# Designing a minibinder for a YheU family protein from Legionellaceae

Target: MIEIDSSLLSKAHLDSLISQIIAQKAAYDGADKRGIDEKKQQLLQQIQQGLSVIVYDAKDHFYDVISAEEFQKSCP

Starting binder: SAADRTIRALERRLAAIERKVAVAVPSEFEGIFEELLDLSNDIHIAKKRFRRDRRASAQLAAVPAELQATVFAVVSGMLDAEAEARRLGLNN

This is the structural model for those sequences.
């Protein structure tokens, strides 16, 4: 996985990317639209705090947000 | 030195990818991400190989920032292409 440095993304690009990730998860889980907005703000806060990182899976070609600890485990 | 040759080769690969990104069509972006992953792994290997060379380590520490700028360009291009496709109705 490649880390995407969220500090380099424009606010518009970051918002669009997080919305895509949440929409994909919500479509799978069937979550309603109100829960999506709360999840989006939660993820943005976690990313700003450094608790989560945005990644791209170049093998399976999807974006995701994973914990910083999980990402460090995937990197030797 | 071996370190200098390795770092120049990594920087040339990144520059070649940057040129690809500048002219890429949206269908090419996934392949470019694969090239960026391979380069990221090779940078990591070089950092381990030359960890005792202080000058090479400092130079290799700067390469991830250049890599992230290229990742940013690809991500921005993919997101812009998706937004344009929706605007034109190409996602039917």
């Amino acid at each position: 996985m490649i880390e995407i440095d969220s500090s380099l993304l424009s606010k518009a690009h970051l918002d669009s990317l997080i919305s895509q990730i949440i929409a994909q998860k919500a479509a799978y889980d069937g979550a309603d639209k109100r829960g999506i907005d709360e999840k989006k703000q939660q993820l943005l806060q976690q990313i700003q705090q450094g608790l989560s990182v945005i990644v791209y899976d170049a093998k399976d070609h999807f974006y995701d947000v994973i914990s910083a600890e999980e990402f460090q485990k995937s990197c030797p | 030195s071996a370190a200098d040759r390795t770092i120049r080769a990594l920087e040339r690969r990144l520059a070649a990818i940057e040129r690809k990104v500048a002219v890429a069509v949206p269908s090419e972006f996934e392949g470019i991400f694969e090239e960026l992953l391979d380069l990221s792994n090779d940078i990591h290997i070089a950092k381990k190989r030359f960890r005792r060379d202080r000058r090479a380590s400092a130079q290799l520490a700067a390469v991830p920032a250049e890599l992230q700028a290229t990742v940013f360009a690809v991500v921005s291009g993919m997101l812009d292409a998706e937004a344009e496709a929706r605007r034109l109705g190409l996602n039917n």

All structures and binding effects were computed rather than measured.

## A to R at position 69, F to V at position 72

This variant's predicted affinity rose far above the start's, making it the incumbent. On the binder's third helix, the smaller V72 still nestled against target L8 and L9, while position 69 still only grazed L8. Valine may have fitted those leucines better, though neither swap was tested alone.

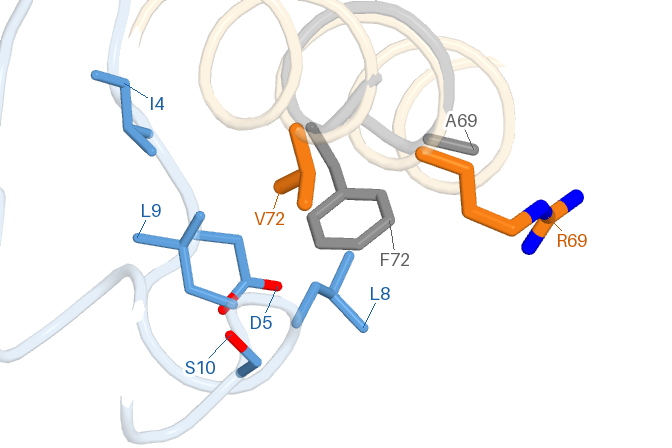
F72V and A69R near target L8 and L9, with old side chains gray, new ones orange and target residues blue. Throughout, dashed lines are the polar contacts of just the one model drawn; the text counts only contacts that most of the models share.

## E to D at position 34, R to E at position 69

Relative to the incumbent, these swaps weakened the modelled interaction. On helix 2, E34 had hydrogen-bonded to target H61, apparently beyond the shorter aspartate's reach. Position 69 reversed its charge but stayed peripheral.

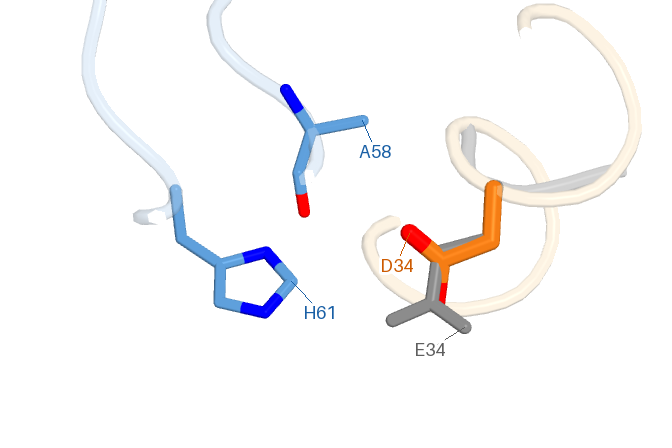
E34D beside target A58 and H61.

## V to T at position 71, E to T at position 82

The binder lost predicted affinity. V71 had rested against target I2 and I4, greasy residues that the more polar threonine merely brushed. Farther along helix 3, T82 gave up the hydrogen bond to target Q20.

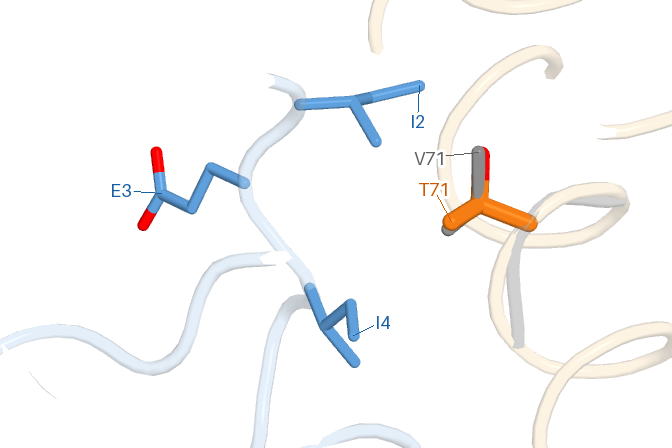
V71T beside target I2, E3 and I4.

## E to S at position 30, L to R at position 79

Predicted affinity sank far below the incumbent's. E30 had leaned on target H61, and L79 on target H13 and L17. The variant could not be placed reliably, but putting a charge against that leucine was plausibly costly.

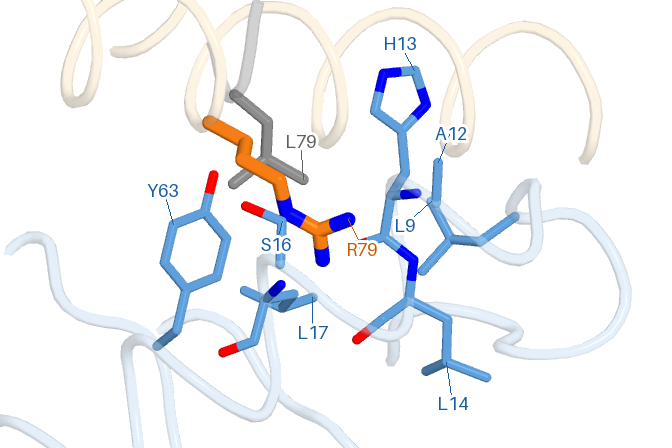
L79R overlaid on the incumbent's pose, near target H13, L17 and Y63.

## V to Y at position 71, E to S at position 82

This pair made the computed interaction much weaker. Y71 still met target I2 and I4, but S82 lost target Q20. Binder E34 and M78 also lost their hold on target H61 and Y63 respectively, so the bulky ring may have shifted the binder.

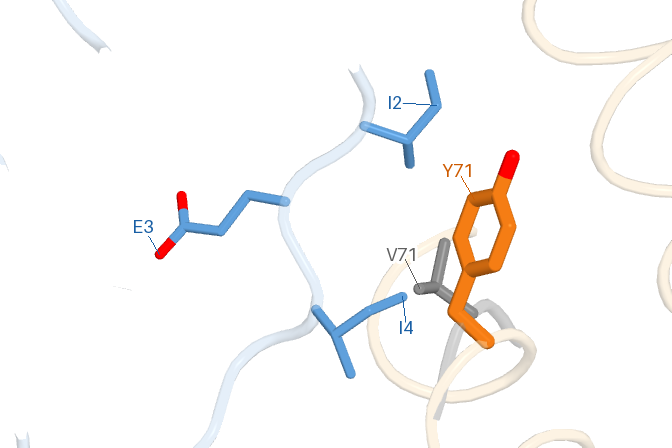
V71Y beside target I2, E3 and I4.

## L to F at position 36, D to N at position 80

The design lost much of its predicted affinity. L36 had skimmed target I2, and D80 had hydrogen-bonded to target H13. With no trustworthy model of the complex, crowding and the lost charge both remained possible causes.

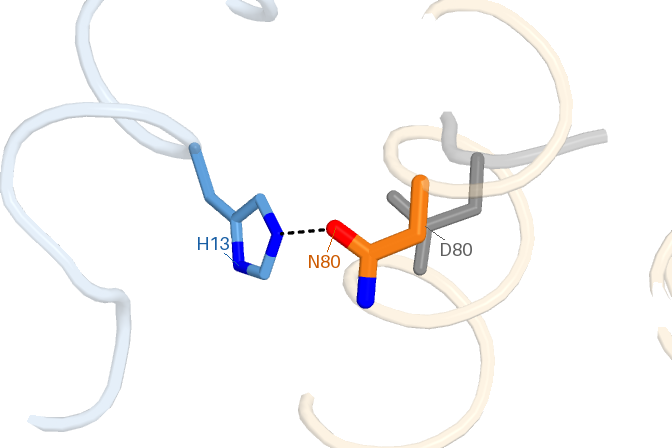
D80N beside target H13.

## L to N at position 37, V to W at position 75

Expected affinity fell far below the incumbent's, and the binding arrangement became uncertain. L37 had covered target A58, while V75 had sat among target I4, L9 and Y63. Tryptophan was probably too large there, and asparagine a poor replacement for a hydrophobic contact.

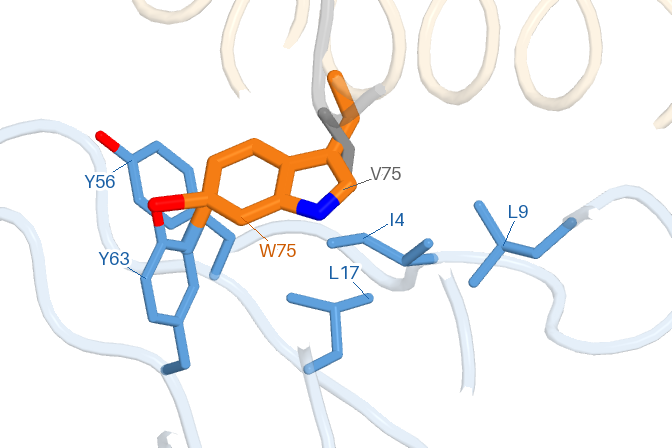
V75W among target I4, L9, L17, Y56 and Y63.

## L to I at position 37, N to V at position 41

These helix 2 swaps weakened the predicted interaction. I37 kept target A58 and added I2, but V41 lost a faint contact with target P76. Binder E34 also let go of target H61, perhaps outweighing the new packing.

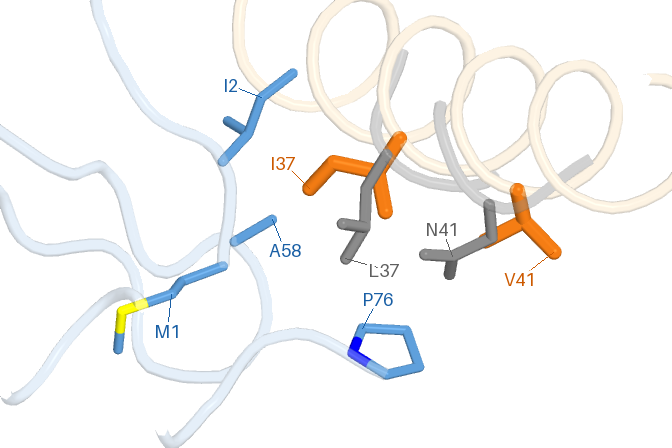
L37I and N41V near target M1, I2, A58 and P76.

## E to S at position 30, K to W at position 48

The variant gave up modelled affinity. The short serine no longer reached target H61, and W48 lost lysine's light touch on target P76. Binder E34 and L37 also slipped from target H61 and A58, suggesting that helix 2 had loosened.

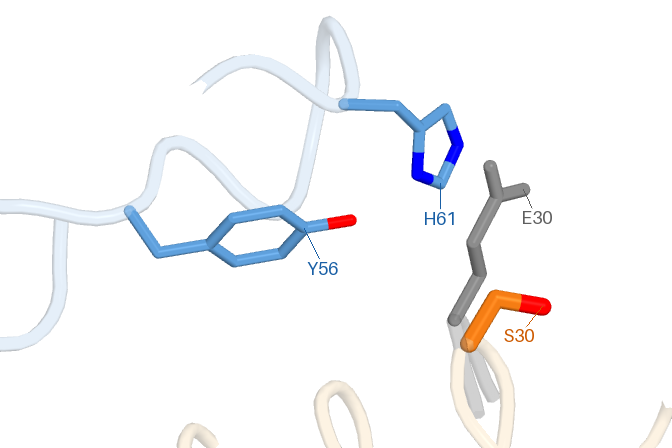
E30S beside target Y56 and H61.

## E to R at position 34, L to F at position 37

Predicted affinity stayed about level, and the incumbent remained. R34 forfeited the hydrogen bond to target H61, while F37 spread beyond target A58 onto M1 and I2. The broader hydrophobic contact may have offset the polar loss.

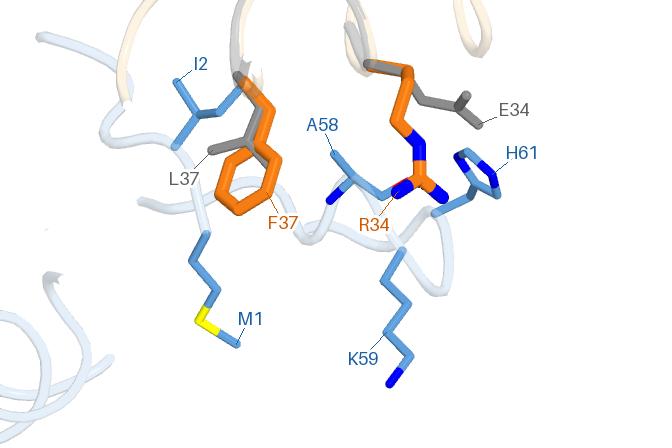
L37F and E34R near target M1, I2, A58, K59 and H61.

## E to Y at position 34, E to D at position 82

Together these swaps made the computed interaction weaker. Y34 still lay against target H61, but hydrogen-bonded to the backbone of target A58 instead. D82 seemed too short to bond with target Q20, and binder L37 and M78 lost packing against target A58 and Y63.

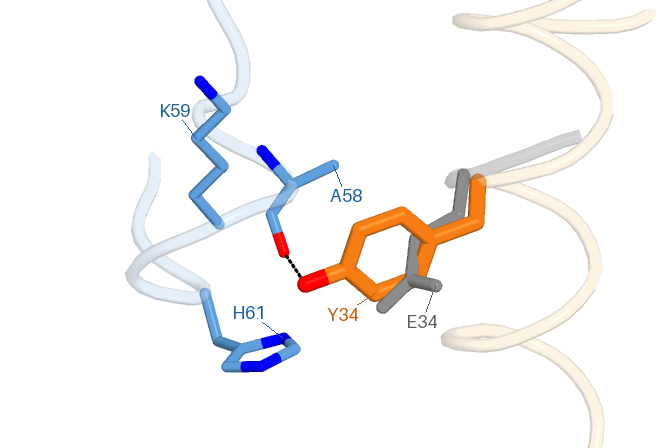
E34Y beside target A58, K59 and H61.

## F to M at position 33, I to R at position 45

The design gained a great deal of predicted affinity and became the incumbent. M33 preserved the contact with target Y56, and R45 just reached target P76, where isoleucine had made no lasting contact. Binder L37, N41 and H44 gained packing against target M1, P76 and C75 respectively. The flexible methionine, the long arginine or both may have let helix 2 settle closer.

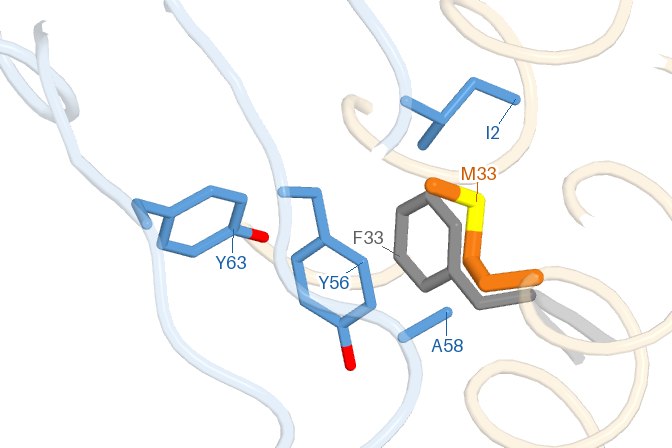
F33M among target I2, Y56, A58 and Y63.

## E to D at position 30, E to W at position 82

Modelled affinity dropped below the new incumbent's. D30 kept target H61 and added a hydrogen bond to target Y56, while W82 traded its bond with target Q20 for packing against Q20 and Y63. However, the recently gained contacts with target M1, P76 and C75 disappeared, which may have cost more.

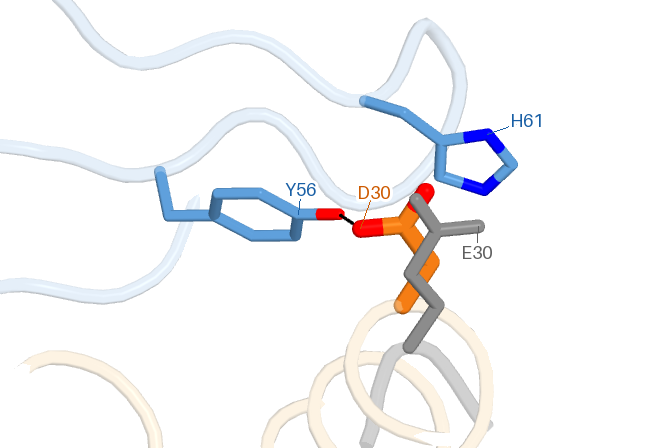
E30D beside target Y56 and H61.

## S to Q at position 76, E to H at position 82

These swaps left the predicted interaction about as strong and were not kept. Q76 retained serine's bond to target H13, and also reached target L9 and bonded to the S10 backbone. H82 touched target Q20 without a hydrogen bond, and binder H44 lost target C75. Gains and losses apparently cancelled.

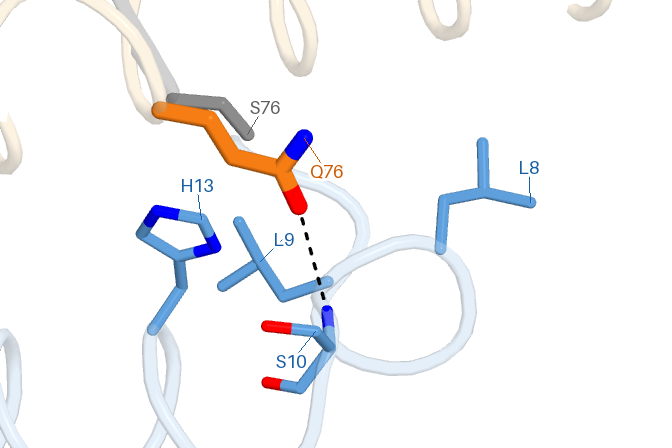
S76Q near target L8, L9, S10 and H13.

## M to Y at position 33, L to F at position 36

The binder suffered a large loss of predicted affinity. M33 had pressed against target Y56, with L36 at the edge of target I2. Two aromatic rings may have crowded this region, although no dependable structure emerged to confirm it.

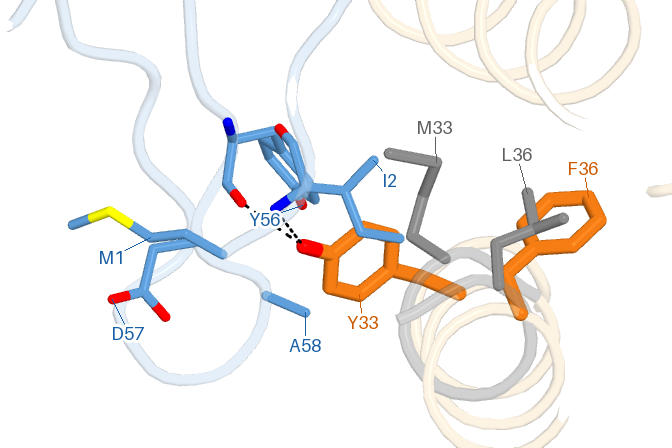
M33Y and L36F near target M1, I2, Y56 and A58.

## Q to S at position 68, R to F at position 69

Expected affinity roughly matched that of the incumbent, which stayed. S68 lost glutamine's hydrogen bonds to the backbone of target E3 and D5, while F69, like arginine, hardly met target L8. The contacts did not explain why this was tolerated.

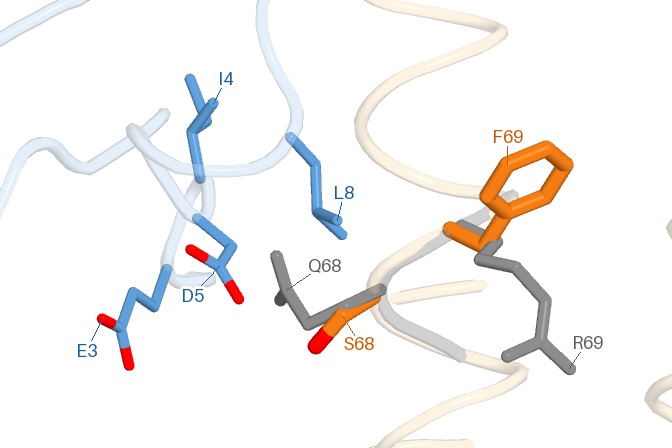
Q68S and R69F near target E3, I4, D5 and L8.

## R to M at position 45, E to I at position 82

Relative to the incumbent, this pair weakened the modelled interaction. M45 lost touch with target P76, and the nonpolar I82 could not hydrogen-bond to target Q20. Binder L37, N41 and H44 again shed their added contacts, possibly compounding the loss.

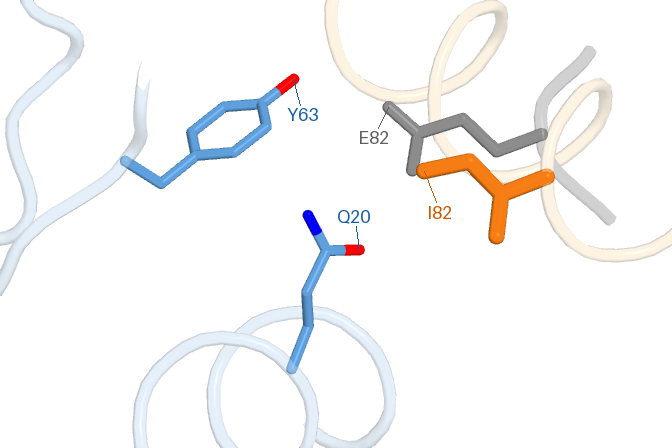
E82I beside target Q20 and Y63.

## What the predictions favored

The best design carried R69, V72, M33 and R45, and was predicted to bind far better than the start.

Final binder: SAADRTIRALERRLAAIERKVAVAVPSEFEGIMEELLDLSNDIHRAKKRFRRDRRASAQLAAVPAELQRTVVAVVSGMLDAEAEARRLGLNN

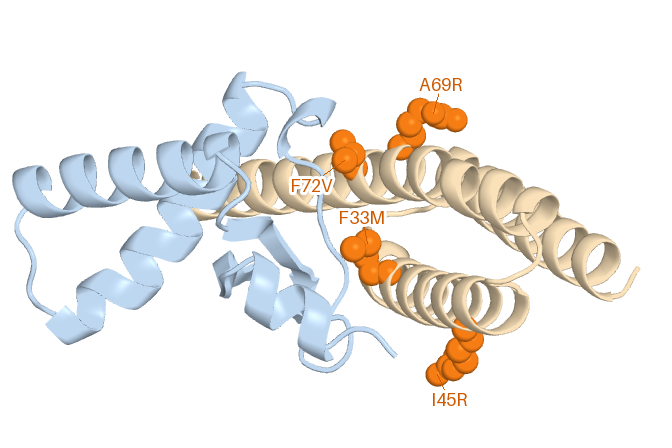
The final complex, with the target pale blue, the binder pale orange and side chains changed from the start as orange spheres.

On binder helix 3, the predictions favored a hydrophobic stripe: compact valines at 71, 72 and 75 against target I2, I4, L8, L9 and Y63, followed by M78 and L79 against target Y56, Y63 and L17. Polar groups bordered it, with binder S76 and D80 bonding to target H13, and E82 to target Q20.

On helix 2, they favored glutamates at 30 and 34 beside target H61, methionine at 33 against target Y56, and a sizeable hydrophobe at 37 over target M1 and A58. Polar side chains at binder positions 41, 44, 45 and 48 met the target's C-terminal end.

Because swaps came in pairs, the warnings are tentative. The predictions disfavored designs with large rings at binder positions 36, 71 or 75, a charge at 79, or a shortened side chain at 30, along with most that replaced E82. Positions 68 and 69 appeared more forgiving.